A minibinder against a DtxR-family repressor from Eubacterium pyruvativorans

The starting design was a 91-residue minibinder that laid its β-strands and their connecting loops against an iron (metal)-dependent repressor of the DtxR family from Eubacterium pyruvativorans. The target chain shown may be just one domain of that protein.

Target sequence: MPGNNERKVYDMRAKSHESGENYLEAILVLTEEKGYCRSVDVAEYLDITKPSVSVAVSRMVKDGYLETDQNKFLHLTEKGRRIASQTYEKHTFFLKKLKEAGVAEEIADVEACAMEHGISYDSFLKVKKMFQ

Starting binder sequence: SEEEIELIINISAKSKKKAKKLAKEVKKIVKKYGDIKEEGGGKLHYIIKLKISKKDFEKLAKELEKKFGKKVKVKEGPDHYVIIIEDDEED

Here is the predicted structure of the unmutated complex.
Amino acid sequence: MPGNNERKVYDMRAKSHESGENYLEAILVLTEEKGYCRSVDVAEYLDITKPSVSVAVSRMVKDGYLETDQNKFLHLTEKGRRIASQTYEKHTFFLKKLKEAGVAEEIADVEACAMEHGISYDSFLKVKKMFQ
Amino acid sequence: SEEEIELIINISAKSKKKAKKLAKEVKKIVKKYGDIKEEGGGKLHYIIKLKISKKDFEKLAKELEKKFGKKVKVKEGPDHYVIIIEDDEED
């Protein structure tokens, strides 16, 4: 495969249901890629509406996962970064295993996303050990 | 190259005092290379955006690495540069 190996969250974009983990992971990925993140970037990345992102961001700020500033940059708190990192780790692990099992890239991405939200991090670590 | 592209500098630290001090020091250096286009910060984070040539980016990155050492990570993207400066020390 030529070019950039961005593990885009294509199929997570279609599943912006309730999961704050999707938002936090997107913010982590966008910040790593671009050096910053705003609500508009999240909306484009997840292919969802700006009002939906605005509601989610407000809730995550209230709950202590994010901070915003006067220029509308989004900043992960320590709490938010922990969850985002754990979600990203689960996603990449499941995506890798599904692809190794022969699941097509598009399907593997969708299913990895579903799996990452369906398992606690502690349970994930135990499952991960089985593959070592 | 004479063409300028976007540079983003993302600064973080473990305390508000350290983040503010680090941002101030970084901004002082950055201003030698160009005008800051956008900037903003949370409690522990600060972001600086500017346009910069590749030549000046290399000089700026080297100066930041000299001053801040292992805290500095440099990434070059297709149409932008990113410098991450992370102070993980607790005070």

Every structure and outcome described here was computed, with variants judged by their predicted interfaces and never by experiment.

Along one side of the interface, the backbones of binder Glu39, Gly41 and Lys43 formed hydrogen bonds with target Asn71, Asp69 and Glu67, respectively. In the middle, the binder's third strand set His45, Ile47 and Lys49 against the rings of target Tyr36, Phe73 and His75. Binder Ile8, Asn10 and Val82 gathered around target Gly35, while binder Lys75 and His80 hydrogen-bonded to the backbone of the helix just before it, at target Glu32 and Glu33. Salt bridges joined binder Lys14 to target Glu78 and binder Glu38 to target Arg38. Each variant was built on the best design so far, called the template, and compared with it.

The first substitution, L44K, changed a binder loop leucine that only grazed target Glu67. The variant scored below the template and was set aside. It could not be placed on the target with confidence, and so marginal an original contact did not explain the decline.

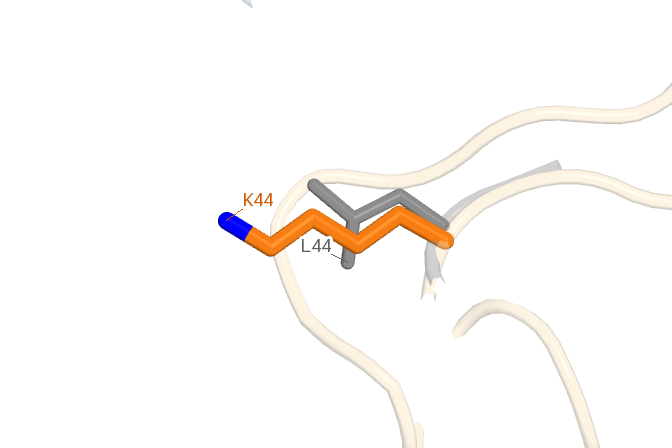
The L44K site, with the old side chain in gray and the new one in orange; target residues, blue in these close-ups, are too distant to appear here. Dashes in these pictures mark polar contacts in a single prediction; the text follows the consensus of the predictions, so the two can differ.

G77R added a side chain on the binder's fourth strand, where the glycine had made no consistent contact with the target. Computed binding went up, and the variant became the template. Arg77 lay against target Glu33 and formed a salt bridge with it. The gain probably came from putting a long, positively charged side chain within reach of an acidic stretch of helix, at no cost to an existing contact.

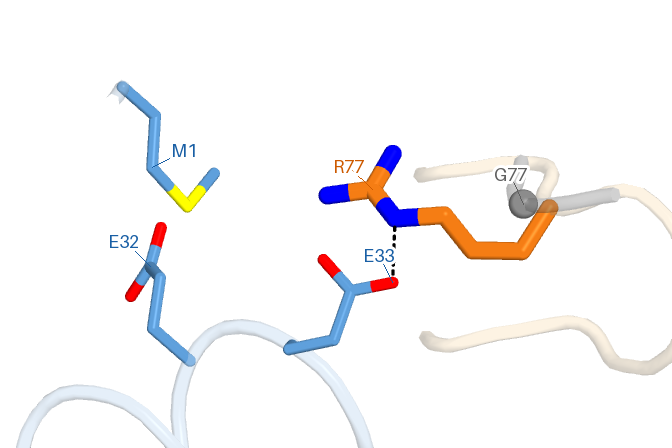
G77R, shown with target Glu32 and Glu33.

K43R exchanged one basic residue for another in a binder loop, where the lysine rested against target Glu67 and hydrogen-bonded to it through the backbone. The ranking was essentially unchanged, and Lys43 was retained. Arginine kept the hydrogen bond but lost the packing, which suggested that the main chain mattered more here than the choice of basic side chain.

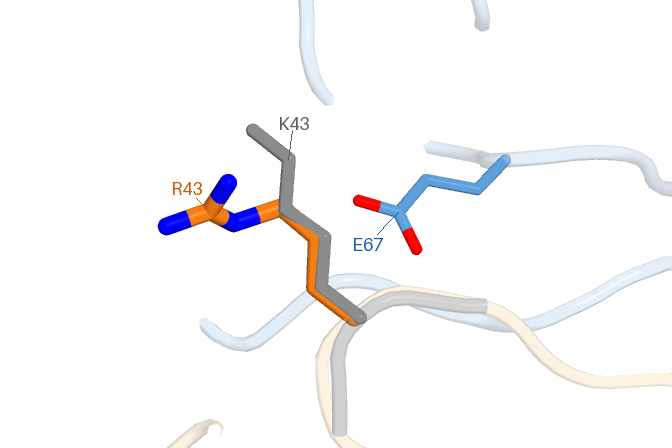
K43R beside target Glu67.

K49M altered the binder's third strand. The lysine had packed against target Tyr36 and Phe73, with its positive charge close to that of target Arg38. This variant outperformed the template in silico and replaced it. Met49 touched the same aromatic rings while carrying no charge. The likely explanation was that methionine preserved what was useful in lysine, a long nonpolar stem, and removed the repulsion from the arginine.

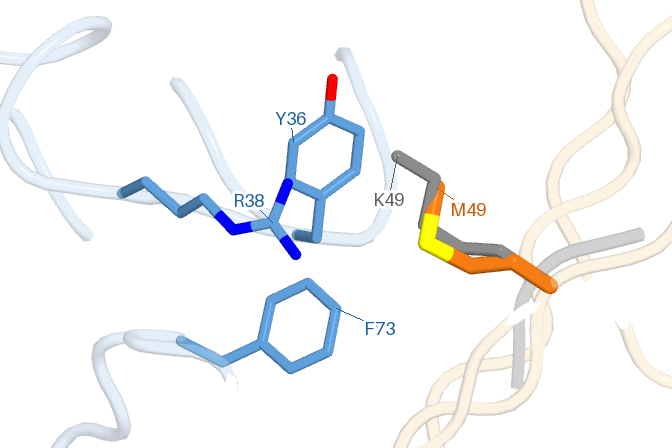
K49M among target Tyr36, Arg38 and Phe73.

G42W put the largest side chain in place of a binder loop glycine that lay at the fringe of target Glu67, Asp69 and His75. The variant ranked far worse and was discarded. No reliable binding arrangement emerged. Because glycine takes little room and adopts backbone angles that are difficult for other residues, tryptophan may have disturbed the backbone hydrogen bonds made by its neighbors on either side.

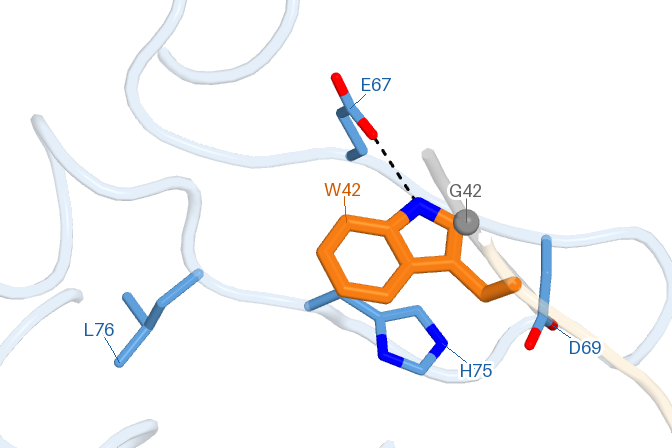
G42W with target Glu67, Asp69, His75 and Leu76.

E38Q/G42H/V82A/E86P changed four binder positions together. Glu38 had paired with target Arg38 and leaned on target Phe73, Gly42 had lightly brushed target Glu67, Asp69 and His75, Val82 had covered target Gly35, and Glu86 had just reached target Arg81. The combination scored far below the template and was dropped. Its placement on the target was uncertain. A neutralized charge, an enlarged loop residue, a shortened packing residue and a proline in a strand were all plausible liabilities, and their effects could not be separated.

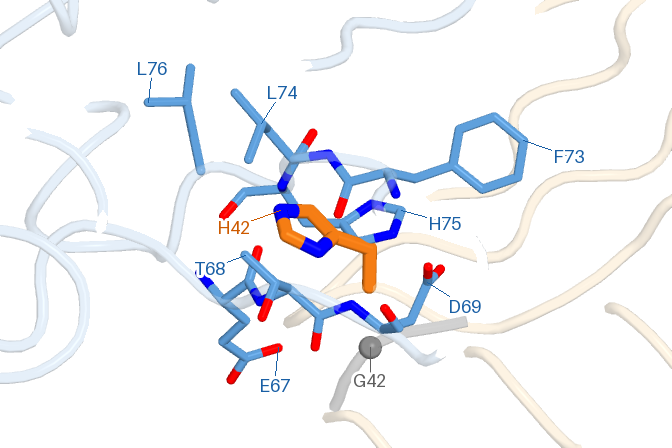
G42H from the combined variant, overlaid on the earlier design's pose near target Glu67, Asp69, Phe73 and His75.

I47F introduced an aromatic ring on the binder's third strand, where isoleucine sat against target Tyr36, Phe73 and His75. Computed binding fell sharply, so Ile47 stayed. The prediction did not settle on a dependable complex. Although aromatic rings often pack well together, the space among these target residues seemed to suit the compact, branched isoleucine much better than a broad, rigid ring.

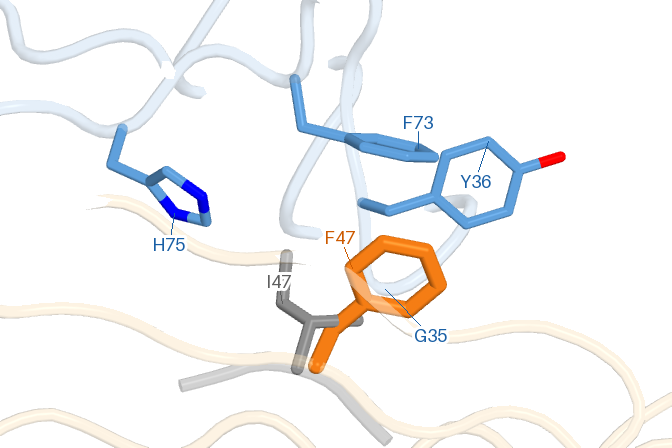
I47F facing target Gly35, Tyr36, Phe73 and His75.

I84F made the same exchange on the binder's fifth strand, at an isoleucine with no persistent target contact. It was predicted to improve binding and was carried forward. Phe84 reached target Thr31, Glu32 and Gly35, where the helix gives way to a loop. Here the added bulk appeared to bridge a gap, and since glycine has no side chain, the ring could approach the target's backbone closely.

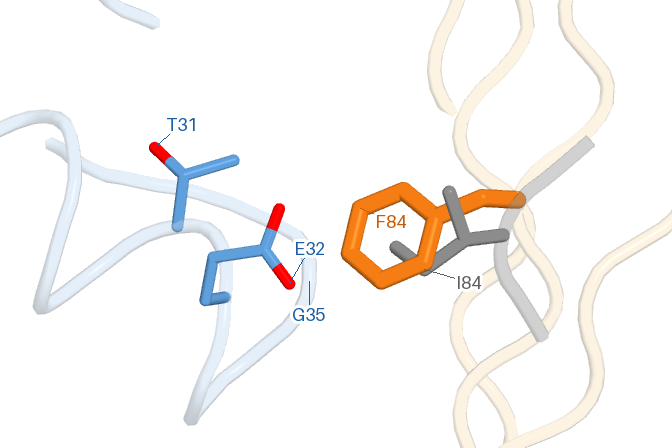
I84F next to target Thr31, Glu32 and Gly35.

L44I replaced the binder loop leucine at the edge of target Glu67 with its isomer. The variant scored level with the template and was not adopted. Ile44 had no lasting contact with the target, implying that the leucine's faint touch had contributed little.

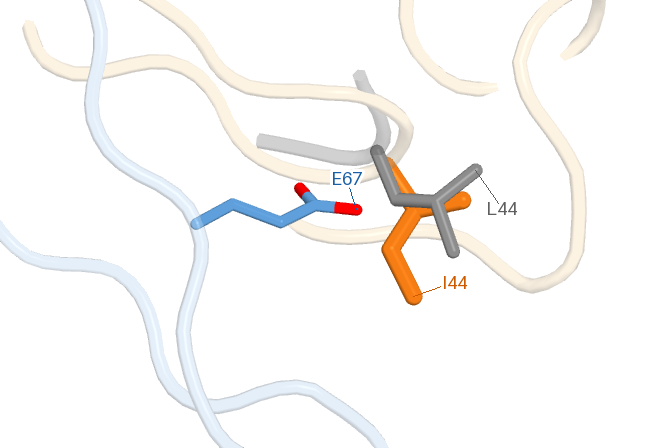
L44I near target Glu67.

E39A/G40V/I47L/H80M spanned three binder strands. In the template, Glu39 and Gly40 skimmed target Asn71 and Phe73, with Gly40 also near target Asp69. Ile47 lay against target Tyr36, Phe73 and His75, and His80 rested on target Lys34 while hydrogen-bonding to the backbone of target Glu33. The variant underperformed by a wide margin in silico and was rejected.

Ala39 now packed against target Phe73, and Val40 only grazed target Asp69. Leu47 no longer met target Tyr36, and Met80 kept the packing on target Lys34 without the hydrogen bond. Elsewhere, binder Glu38 lost its salt bridge to target Arg38, binder Gly41 its hydrogen bond to target Asp69, and binder Met49 its contact with target Tyr36. New contacts from binder Lys75 to target Glu33 and from binder Val82 to target Lys34 evidently did not compensate. The interface seemed to have loosened broadly, though no single substitution could be blamed.

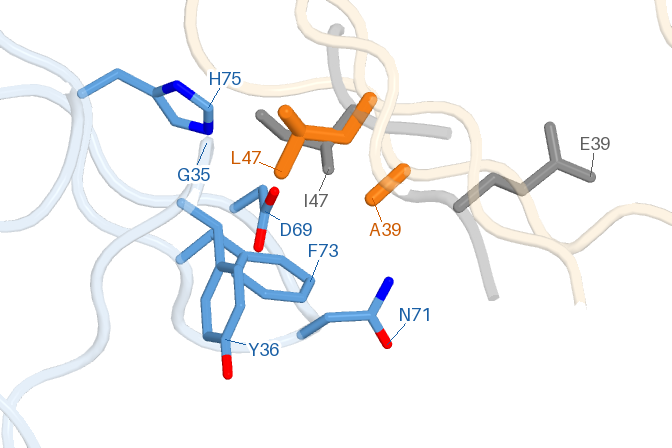
I47L and E39A with target Tyr36, Asp69, Asn71, Phe73 and His75.

G42W was then tried on the template that now included Phe84, again replacing the glycine bordering target Glu67, Asp69 and His75. It ranked worse, and the glycine was kept. This time a bound arrangement was resolved, with Trp42 hydrogen-bonded to target Glu67 and packed against both that residue and target His75. Binder Lys43 gained a salt bridge to target Glu67, and binder Val82 reached target Lys34. However, the backbone hydrogen bonds of binder Gly41 and Lys43 disappeared, as did the salt bridge of binder Lys14. This supported the idea that a bulky residue here displaces the loop, at a cost that its own contacts do not repay.

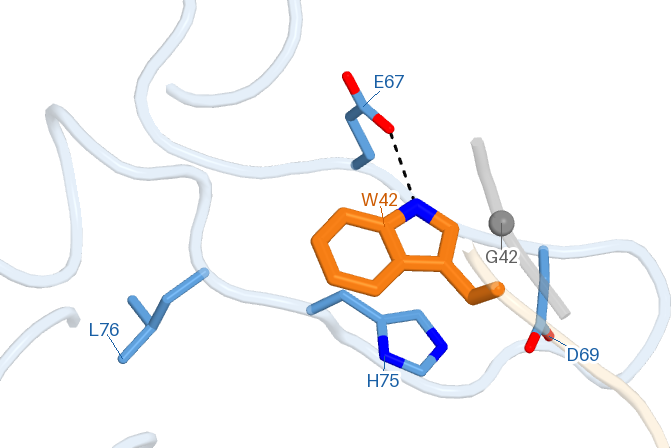
G42W on the Phe84 template, with target Glu67, Asp69, His75 and Leu76.

M49L placed a branched side chain where the binder's methionine touched target Tyr36 and Phe73. Computed binding held steady, and the template remained as it was. Leu49 contacted only target Phe73, while the salt bridge to target Glu32 passed from binder Lys75 to binder Arg77. Either uncharged, nonpolar residue appeared adequate, consistent with the earlier gain having come from removing lysine's charge.

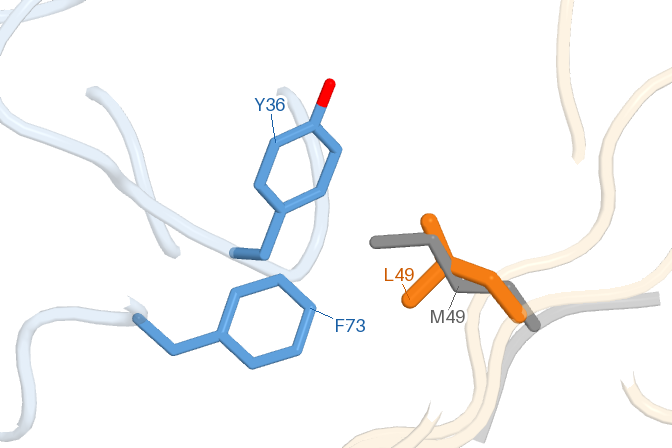
M49L against target Tyr36 and Phe73.

K14D reversed the charge of the binder loop residue that formed a salt bridge with target Glu78. The variant ranked about the same and was not taken forward. Asp14 made no stable contact with the target. The lost bridge was probably worth little, as is common for ion pairs exposed to water.

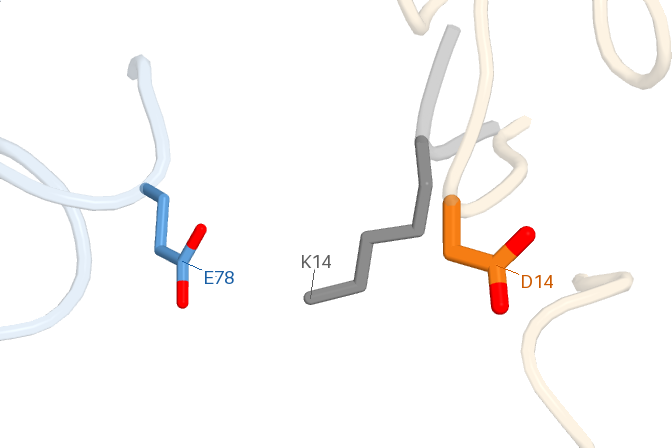
K14D and target Glu78.

E86D shortened an acidic residue on the binder's fifth strand that had no regular target contact in this template. There was no appreciable change in predicted binding, and Glu86 remained. Asp86 likewise stayed clear of the target. The bridge between binder Lys14 and target Glu78 was absent from this model too, a further sign that it was dispensable.

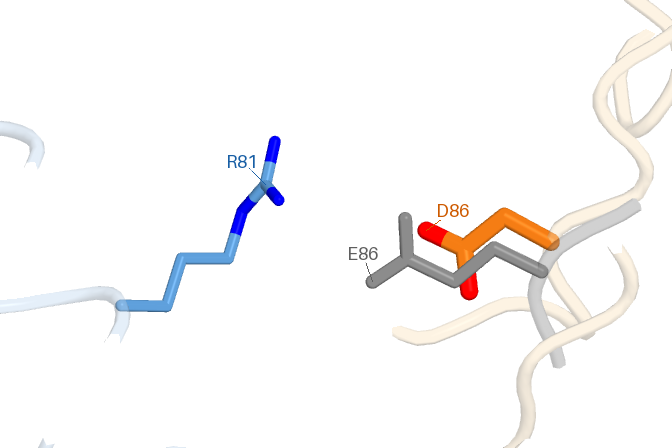
E86D near target Arg81.

E6P/I8A/K37E/M49L combined changes on the binder's first three strands. Glu6 and Lys37 had no sustained target contacts, Ile8 lay against target Gly35 and Tyr36, and Met49 against target Tyr36 and Phe73. The variant scored above the template, and all four substitutions were carried forward.

Pro6 and Glu37 remained out of contact, Ala8 touched only target Gly35, and Leu49 packed against both aromatic rings. Binder Val82 gained contact with target Lys34 as binder His80 lost it, and binder Phe84 drew away from target Thr31. M49L alone had been neutral on the same template, so the gain presumably required at least one of the other changes. The smaller Ala8 may have let the sheet settle differently, but the contacts offered no clear explanation.

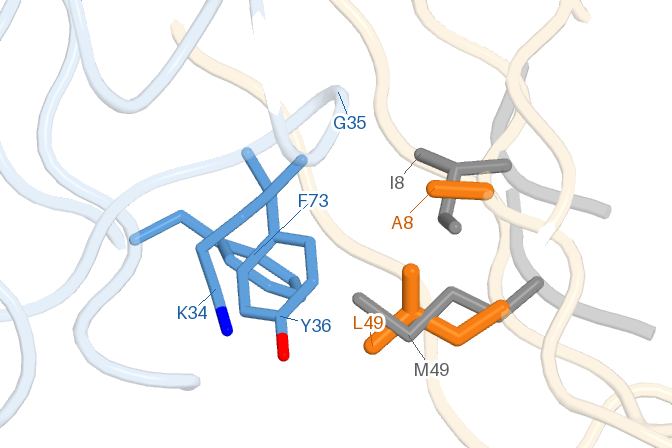
I8A and M49L with target Lys34, Gly35, Tyr36 and Phe73.

H45F replaced the histidine on the binder's third strand that packed against target His75. The substitution was predicted to impair binding severely and was not kept. The variant found no well-defined position on the target. Phenylalanine is somewhat larger than histidine and lacks its polar nitrogens, and either difference could have mattered, although the modelled contacts did not show which.

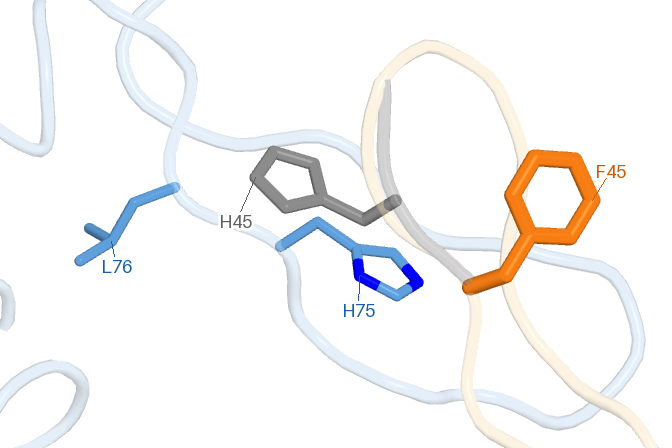
H45F superimposed on the earlier design's pose, beside target His75 and Leu76.

I47M offered a flexible, unbranched side chain in place of the binder isoleucine that met target Tyr36, Phe73 and His75. Computed binding went down, leaving Ile47 in the template. Met47 touched target Gly35, Tyr36 and Phe73 but lost target His75. Taken with the phenylalanine result, this suggested that the site required a particular shape as well as hydrophobicity. Isoleucine's β-branching, which also favors strand conformation, may have helped it fit against the whole aromatic cluster.

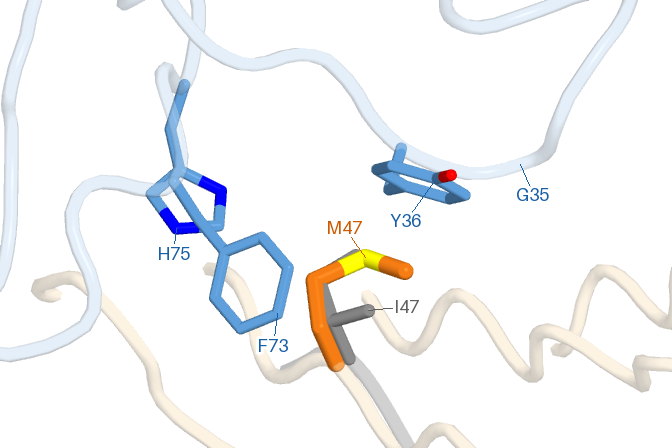
I47M among target Gly35, Tyr36, Phe73 and His75.

L44K was revisited on the current template, in which the binder's Leu44 had no consistent contact with the target. The variant ranked on a par with the template and was not adopted. Lys44 came only marginally close to target Glu67, and binder Phe84 regained contact with target Thr31. The earlier penalty for this substitution therefore seemed to reflect the starting background, or uncertainty in that prediction, more than any need for leucine.

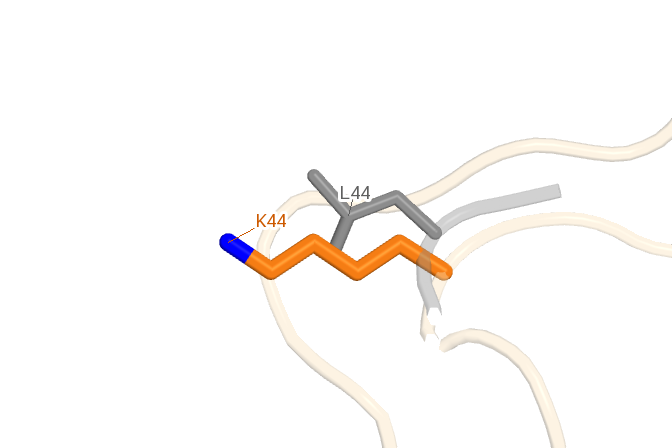
L44K on the later template, with no target residue near enough to be drawn.

The best design overall was thus the template established by E6P/I8A/K37E/M49L. Relative to the starting sequence it carried E6P/I8A/K37E/K49L/G77R/I84F. It ranked far better than the starting design, and its interface was predicted with confidence.

Final binder sequence: SEEEIPLAINISAKSKKKAKKLAKEVKKIVKKYGDIEEEGGGKLHYIILLKISKKDFEKLAKELEKKFGKKVKVKERPDHYVIFIEDDEED

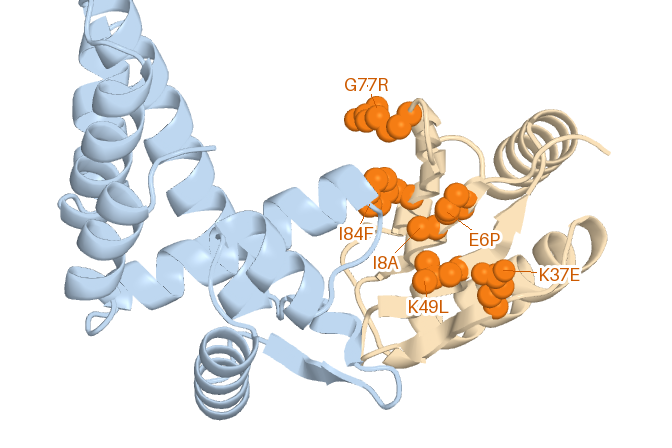
The whole final complex, with the target in pale blue, the binder in pale orange and the side chains that differ from the start as orange spheres.

Against this target, the predictions favored a binder sheet fitted closely to target Tyr36, Phe73 and His75. At its center they preferred isoleucine at binder position 47, histidine at 45, and an uncharged, nonpolar methionine or leucine at 49, near target Arg38. Beside it they favored glycine at binder position 42, in a loop whose flanking backbone could hydrogen-bond to target Glu67 and Asp69. At the end of the target helix, they rewarded arginine at binder position 77 for target Glu33 and phenylalanine at 84 for the surface around target Glu32 and Gly35. Binder Asn10, Glu38, His80 and Val82 kept contacts in the best design but were never tested singly, and alanine at 8 was supported only in combination. Binder positions 14, 43, 44 and 86 showed little consistent preference among the residues tried. The predictions argued against a positive charge at binder position 49, bulk at 42, phenylalanine at 45, and phenylalanine or methionine at 47. Larger side chains helped where they reached unused target surface and tended to hurt where the fit was already close.